# Side-chain swaps in an antibody Fv against a YdeI/OmpD-associated family protein

The target was a YdeI/OmpD-associated family protein from Lactobacillaceae: MSTAPLSSFEKNIPAVTELLAVDAELQTFFVALTPGYQREWARFIFGTKAQATKERHIEVMKTVFRAGYKSKRAYDSRPDK

The starting Fv, with its heavy chain (HC) and light chain (LC) each numbered sequentially: VH: QVQLQESGPGLVKPSETLSLTCTVSGFSISNNVWHWVRQAPGKGLEWLGVISSSGFTIYNTPFTSRLTISVDTSKNQFSLKLSSVTAADTAVYYCARMPSLYFDHWGQGTLVTVSS VL: EIVLTQSPDFQSVTPKEKVTITCRASQSVNKFLHWYQQKPDQSPKLLIKHVSESASGIPSRFSGSGSGTDFTLTINSLEAEDAATYYCQQGLDMPITFGQGTKLEIK

Structure prediction before any mutation:
Amino acid sequence: MSTAPLSSFEKNIPAVTELLAVDAELQTFFVALTPGYQREWARFIFGTKAQATKERHIEVMKTVFRAGYKSKRAYDSRPDK
Amino acid sequence: QVQLQESGPGLVKPSETLSLTCTVSGFSISNNVWHWVRQAPGKGLEWLGVISSSGFTIYNTPFTSRLTISVDTSKNQFSLKLSSVTAADTAVYYCARMPSLYFDHWGQGTLVTVSS
Amino acid sequence: EIVLTQSPDFQSVTPKEKVTITCRASQSVNKFLHWYQQKPDQSPKLLIKHVSESASGIPSRFSGSGSGTDFTLTINSLEAEDAATYYCQQGLDMPITFGQGTKLEIK
Repeated sequence: MSTAPLSSFEKNIPAVTELLAVDAELQTFFVALTPGYQREWARFIFGTKAQATKERHIEVMKTVFRAGYKSKRAYDSRPDK
Repeated sequence: QVQLQESGPGLVKPSETLSLTCTVSGFSISNNVWHWVRQAPGKGLEWLGVISSSGFTIYNTPFTSRLTISVDTSKNQFSLKLSSVTAADTAVYYCARMPSLYFDHWGQGTLVTVSS
Repeated sequence: EIVLTQSPDFQSVTPKEKVTITCRASQSVNKFLHWYQQKPDQSPKLLIKHVSESASGIPSRFSGSGSGTDFTLTINSLEAEDAATYYCQQGLDMPITFGQGTKLEIK
């Protein structure tokens, strides 16, 4: 996972939006997040080197959104999993 | 082949609630997002809000206290309620679909007049 | 909230001429800028999505260009049926916003 500052991933936010284009509900959910949440997700995906890791992290993001959580931290700490 | 059709009363009295339904045909309402947009006579387009089939909603800021959007997946419909209306709420109301941040299908629109 | 400002508000135009309509965003919308045509008493109709991609069935005389904050809709040889109001729309950020509209009339 990248140690680069969160602000450096703001440029990648549109790419996350494009990744979600096949699922209008998830794309709309992402666009409605605050820029802080959007940058965290961009770093989670684009701060990784291996393509297989990127793909896995994209699926994690989709899972988190389908569960209604805005961040992986909130999802991982959810009650009654 | 996707079609959207607005329905509801065309005349609403001031202070009452405007209520509209959009019936979607040719496509399942599930796994998509559904919007309401309005246009006052002679004016531009104003986005009101969105609902996903899971019930997630976002309302445009001026409407957050008066607007409710809901979905009924079993009827393939979504609806709008706007409370405490005034003459300023007179407009053509459109329902629309947004597959990738643009509106590809619009209903034909229904004029709602707010008048005594 | 991202404000979209169109120019001009109104233009009277002659058939066969080239028409240019601009849309300026208050902040970058990347490529999430779209154009609609609305004729009197009709619903808006998608013309151009993602800056420059024509929607299905749209005549080739309509084209879009631009990036970031500055966008243009071009009608390369105006026809009488192109008399309408044109709107830009951004989808990058909620709330979804539209430009104020550009009305084209035939001289």

All structures and effects on binding described here were computed, and none was measured.

(1) After HC S53G and LC K31N, predicted binding was essentially unchanged from the starting design. HC Ser53 had hydrogen-bonded to target Glu25, and LC Lys31 had lain against target Glu18 and formed a salt bridge with it. Their replacements only grazed these glutamates. HC Ser54 picked up a hydrogen bond to Glu25, which may have offset part of the loss. The starting design remained the current lead.

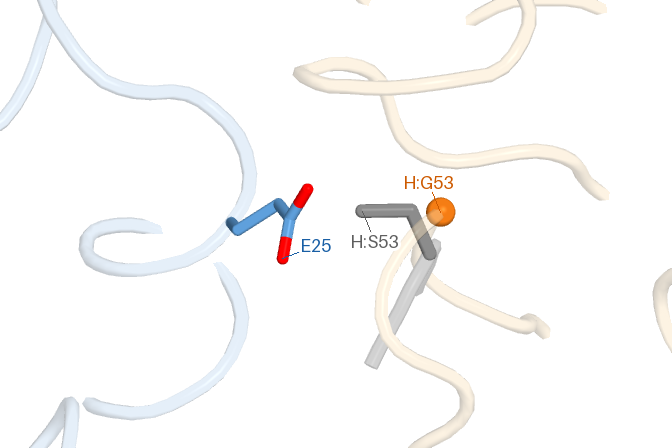
HC S53G beside target Glu25, with the old side chain in gray, the new one in orange and the target in blue. The close-ups each come from a single predicted structure, whose polar contacts are dashed; the description keeps to bonds found in a majority of the models.

(2) With HC S53R, computed binding came out about equal to that of the current lead. The serine's hydrogen bond to target Glu25 became a salt bridge, and HC Ser52 and Ser54 gained hydrogen bonds to the same residue. Polar groups must shed water to pair up, a cost that may have cancelled the benefit. The swap was not kept.

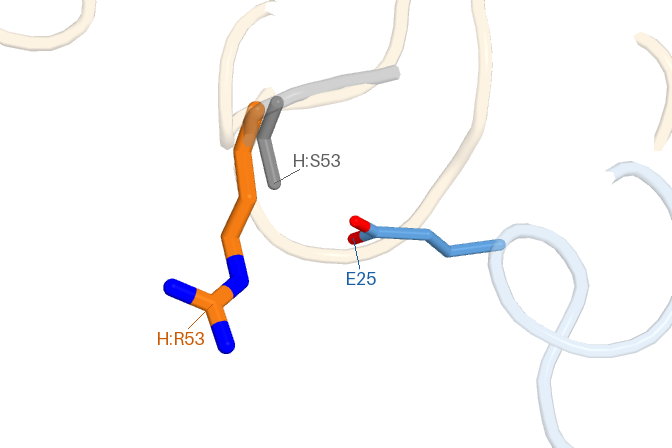
HC S53R beside target Glu25.

(3) According to the prediction, the LC D93I mutant bound better than the current lead. Aspartate and isoleucine alike only brushed target Val31, so direct contact did not explain the gain. The neighbouring LC Leu92 did settle against target Thr17, and removing a negative charge near a partly nonpolar, partly acidic surface may also have helped. This mutant became the current lead.

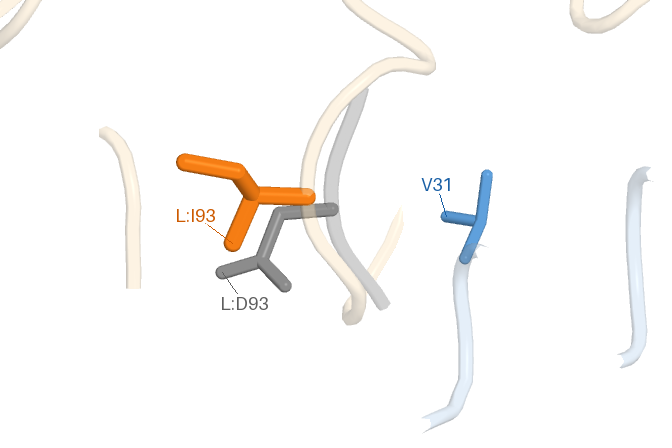
LC D93I beside target Val31.

(4) Once HC S52L was made, the modelled interaction was strengthened. In CDR-H2, serine had rested against target Glu25 alone, whereas leucine also reached Thr28 and Phe29 on the same helix. HC Asn31 gained a backbone hydrogen bond to Glu25, and HC Met98 took over from HC Val50 against Thr28. The larger nonpolar side chain probably covered the helix face more fully. The swap was carried forward alongside LC D93I.

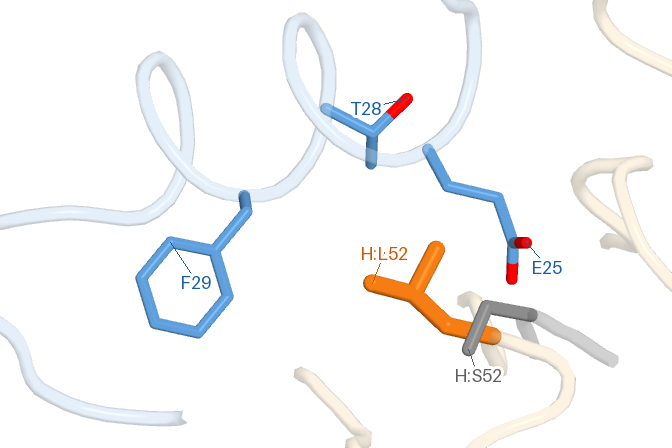
HC S52L with target Glu25, Thr28 and Phe29.

(5) LC F32Y against the current lead was a tie in predicted binding. The phenylalanine in CDR-L1 had leaned on target Thr17 and Glu18. Tyrosine stayed against Thr17 but engaged Glu18 through hydrogen bonds, including one to its backbone. Exchanging packing for polar contact appeared to be an even trade, and phenylalanine was retained.

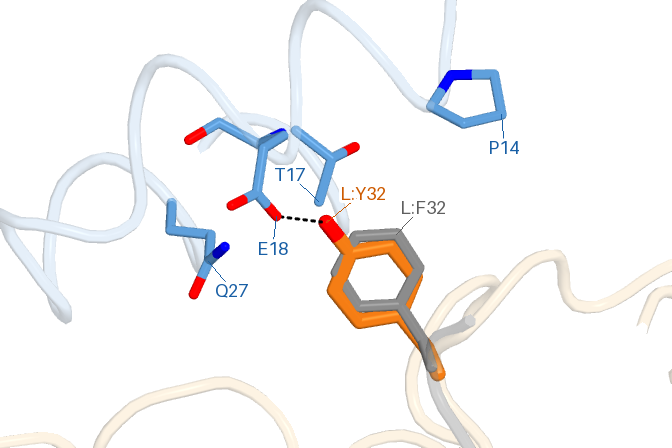
LC F32Y with target Pro14, Thr17, Glu18 and Gln27.

(6) Predicted binding after HC V33Y was greatly reduced relative to the current lead. The valine in CDR-H1 had nestled against target Ala24, Glu25 and Thr28. The mutant could not be placed reliably on the target, so its contacts were unknown. A bulky aromatic ring plausibly did not fit a space suited to valine, and the swap was dropped.

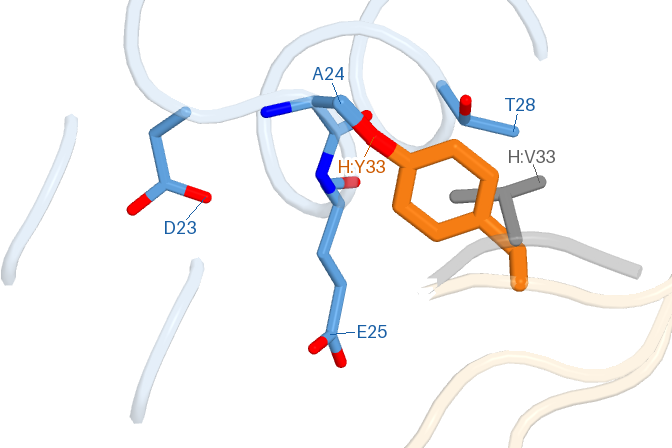
HC V33Y with target Asp23, Ala24, Glu25 and Thr28.

(7) With HC L101H, modelled binding came out far weaker than for the current lead. The leucine in CDR-H3 had lain across target Gln27 and Val31, and with histidine no dependable arrangement of the complex emerged. A flat, polar ring was presumably a poor substitute for an aliphatic side chain next to Val31. Leucine stayed.

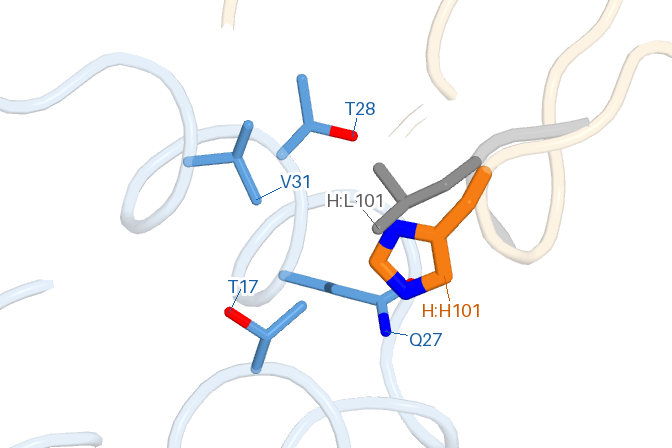
HC L101H superimposed on the earlier design's pose, with target Thr17, Gln27, Thr28 and Val31.

(8) The mutant carrying HC F56L and HC L101I was predicted to bind far worse than the current lead. HC Leu56 kept the phenylalanine's contact with target Phe29 but lost Ala32, while HC Ile101 kept target Gln27 but lost Val31. The HC Asn31 bond to target Glu25 also disappeared, and HC Val50 replaced HC Met98 against target Thr28. Both swaps preserved nonpolar character, which suggested that reach and shape mattered, although neither could be blamed alone. Both were discarded.

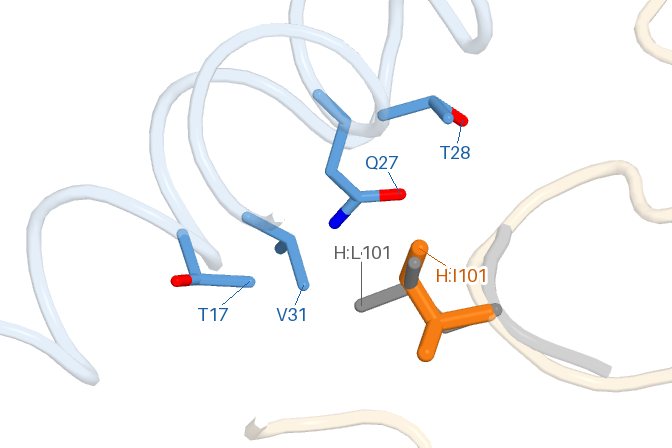
HC L101I with target Thr17, Gln27, Thr28 and Val31.

(9) Once HC S54H was made, the computed interaction was preserved at about the level of the current lead. Serine and histidine each made only glancing contact with target Glu25. The position seemed peripheral enough to accept a larger side chain without using it, and the current lead stood.

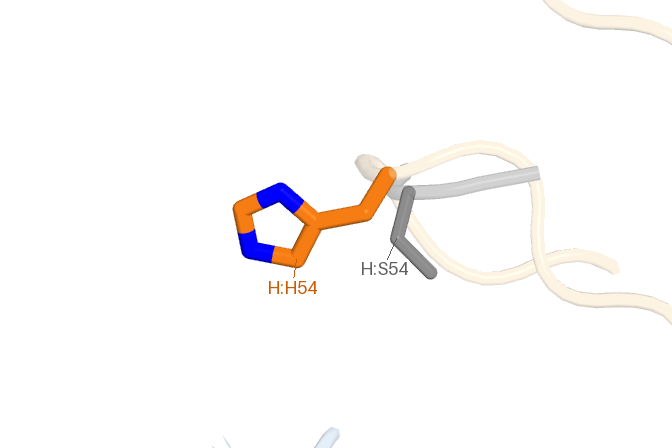
HC S54H, with no target residue near enough to be drawn.

(10) Between HC V33K and the current lead, the predicted advantage lay heavily with the lead. Valine had fitted against target Ala24, Glu25 and Thr28, whereas the lysine mutant yielded no trustworthy bound structure. Although Glu25 offered an opposite charge nearby, a long, charged side chain was probably hard to accommodate in so close a fit. Valine was retained.

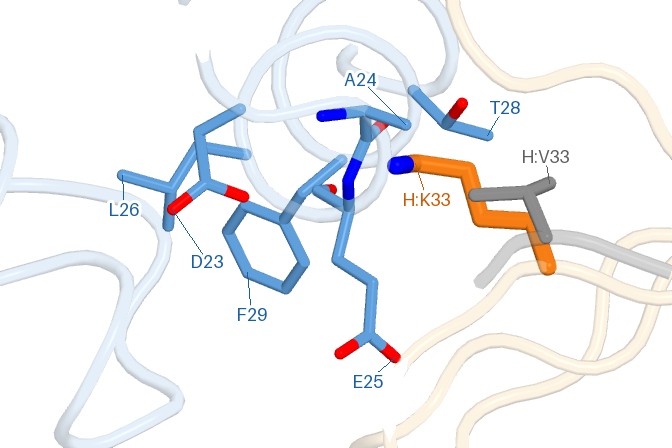
HC V33K superimposed on the earlier design's pose, with target Asp23 through Phe29.

(11) After HC L52V, binding was predicted to fall below that of the current lead. Valine still met target Glu25 and Thr28 but no longer reached Phe29, and HC Val50 regained its contact with Thr28. The shorter side chain probably gave up useful nonpolar contact with the aromatic ring. The swap was set aside.

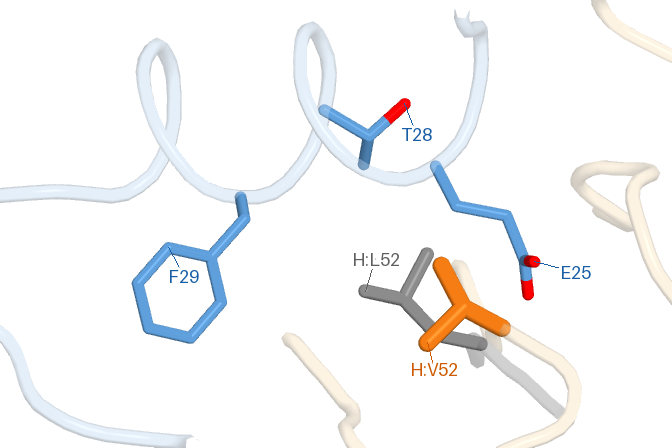
HC L52V with target Glu25, Thr28 and Phe29.

(12) With HC L52F, computed binding came out weaker than for the current lead. Phenylalanine touched target Glu25, Thr28 and Phe29 just as leucine had, but HC Asn31 lost its backbone hydrogen bond to Glu25 and HC Phe56 lost contact with target Ala32. The ring may have made room for itself at its neighbours' expense. Leucine was kept.

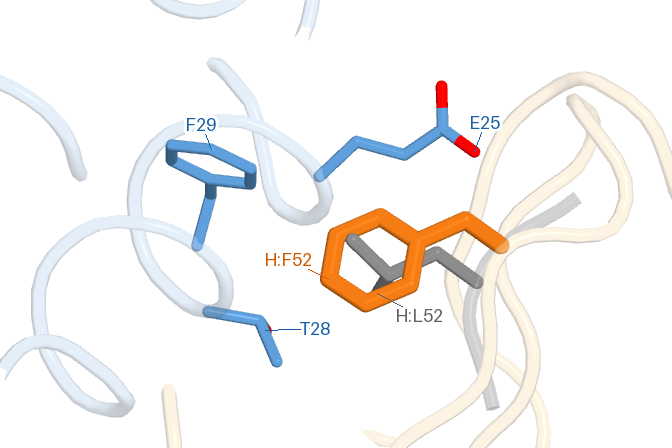
HC L52F with target Glu25, Thr28 and Phe29.

(13) According to the prediction, the HC L52K mutant bound worse than the current lead. Lysine lay along target Glu25 without forming a salt bridge and gave up leucine's contacts with Thr28 and Phe29. HC Val50 returned to Thr28, while the HC Asn31 bond to Glu25 was lost. Together with serine, valine and phenylalanine, this result pointed to a need for a medium-sized nonpolar side chain, and leucine again stayed.

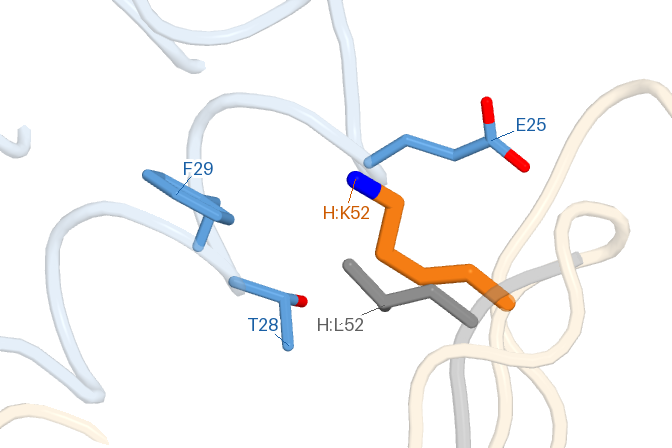
HC L52K with target Glu25, Thr28 and Phe29.

(14) Once HC I58R and LC L92G were made, the predicted interaction was strengthened relative to the current lead. HC Arg58 maintained the isoleucine's packing against target Ala32 and added a hydrogen bond to its backbone. LC Leu92 had by then only skimmed target Pro14, Thr17 and Val31, and glycine kept just the faint contact with Val31. Backbone carbonyls near a helix end are often free to accept a bond from arginine, which offered a plausible explanation, but neither swap was tested alone. Both entered the current lead.

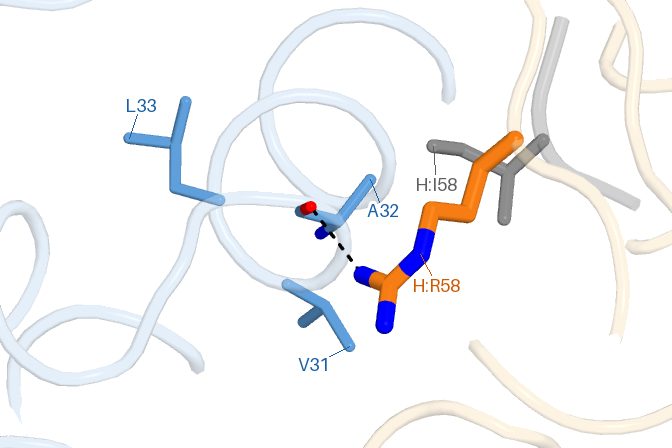
HC I58R with target Val31, Ala32 and Leu33.

(15) Setting HC L52F plus HC S53R against the current lead gave the lead a large predicted advantage. HC Phe52 kept target Thr28 and Phe29 but exchanged Glu25 for Ala32. HC Arg53 retained the serine's backbone hydrogen bond to Glu25, packed against that residue and replaced the other hydrogen bond with a salt bridge. HC Phe56 gained target Lys70, but HC Asn31 lost Glu25 and HC Met98 lost Thr28. In earlier backgrounds L52F had been unfavorable and S53R neutral, so adjacent bulky residues may have compounded the strain. Neither was kept.

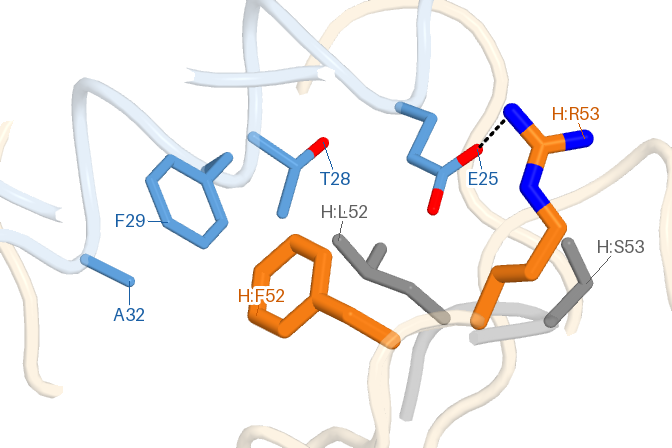
HC L52F and HC S53R with target Glu25, Thr28, Phe29 and Ala32.

(16) Expected binding after HC V33E and HC S100I was sharply reduced from that of the current lead. HC Val33 had sat against target Ala24, Glu25 and Thr28, and HC Ser100 had hydrogen-bonded to target Gln27. The mutant's placement was too uncertain to assign contacts. Glutamate could have been repelled by Glu25, and an isoleucine side chain cannot form hydrogen bonds, but these effects were not separated. Both swaps were dropped.

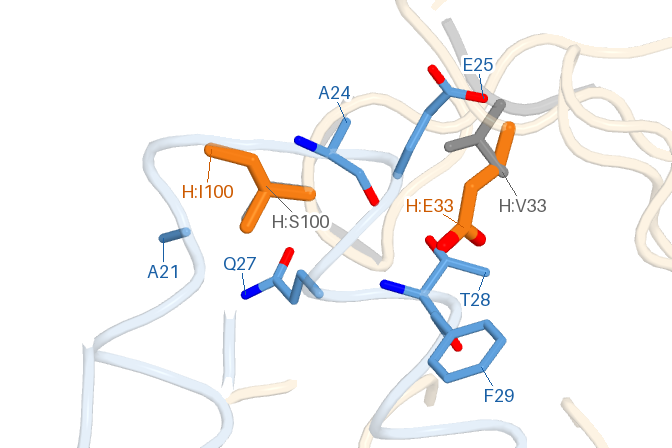
HC V33E and HC S100I superimposed on the earlier design's pose, with target residues including Ala24, Glu25, Gln27 and Thr28.

(17) With HC L101N, modelled binding came out weaker than for the current lead. Where leucine had packed against target Gln27 and Val31, the polar asparagine scarcely reached Gln27 and left Val31 behind. As with histidine and the mutant containing isoleucine, the result was consistent with a need for both leucine's shape and its nonpolar surface. The swap was not adopted.

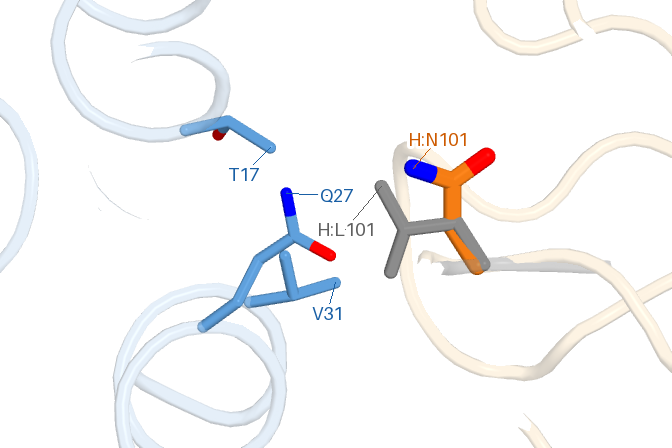
HC L101N with target Thr17, Gln27 and Val31.

(18) The LC G92F mutant was predicted to bind about as well as the current lead. Glycine had made only marginal contact with target Val31, whereas phenylalanine extended to target Ile13 and Pro14. The added packing brought no clear benefit, for reasons the contacts did not reveal, and glycine remained.

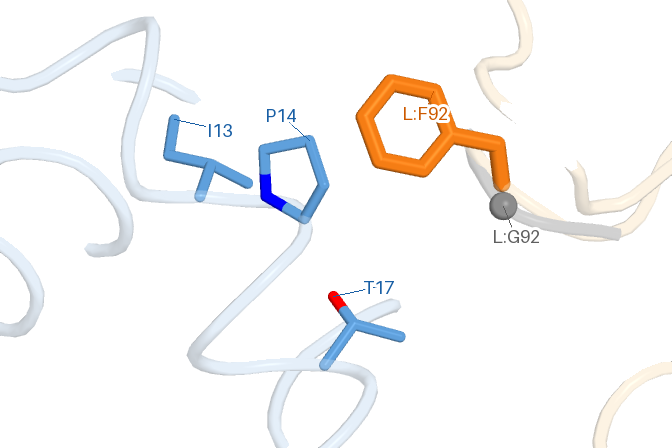
LC G92F with target Ile13, Pro14 and Thr17.

The best design overall was mutant 14, which carried HC S52L, HC I58R, LC L92G and LC D93I. It was predicted to bind far better than the starting Fv, and its interface was modelled with confidence.

Its sequence was: VH: QVQLQESGPGLVKPSETLSLTCTVSGFSISNNVWHWVRQAPGKGLEWLGVILSSGFTRYNTPFTSRLTISVDTSKNQFSLKLSSVTAADTAVYYCARMPSLYFDHWGQGTLVTVSS VL: EIVLTQSPDFQSVTPKEKVTITCRASQSVNKFLHWYQQKPDQSPKLLIKHVSESASGIPSRFSGSGSGTDFTLTINSLEAEDAATYYCQQGGIMPITFGQGTKLEIK

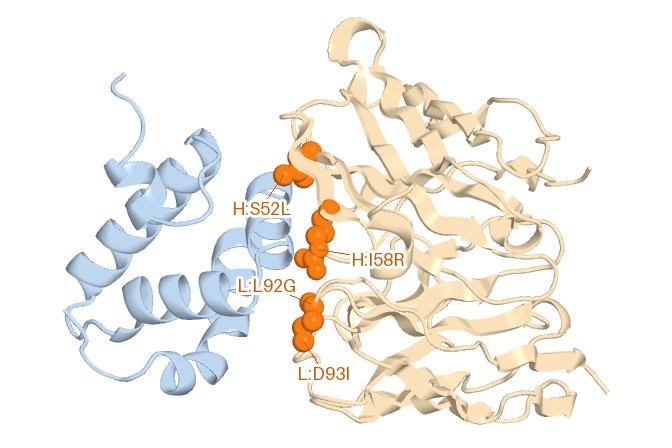
The whole final complex, with the target in pale blue, the binder in pale orange and the side chains that differ from the start as orange spheres.

The predictions favored closely fitted nonpolar side chains along the target's helical stretch from Ala24 to Ala32. These were a compact valine at HC 33 against Ala24, Glu25 and Thr28, a leucine at HC 52 reaching Phe29, and a leucine at HC 101 spanning Gln27 and Val31. HC Phe56, HC Met98 and LC Met94 extended this surface, while LC Asn30 and Phe32 covered the patch formed by target Pro14, Thr17 and Glu18. Hydrogen bonds surrounded the packing, from HC Asn31 and Ser53 to target Glu25, HC Ser100 to target Gln27, and HC Arg58 to the backbone of target Ala32. That arginine was favored in combination with LC Gly92, and isoleucine was preferred to aspartate at LC 93.

The predictions disfavored bulk or charge at HC 33, smaller, aromatic or charged residues at HC 52, and polar residues at HC 101. Even conservative swaps at HC 56 and HC 101 were costly when made together. Extra salt bridges, hydrogen bonds or aromatic contacts at HC 53, LC 32 and LC 92 offered no clear computed gain.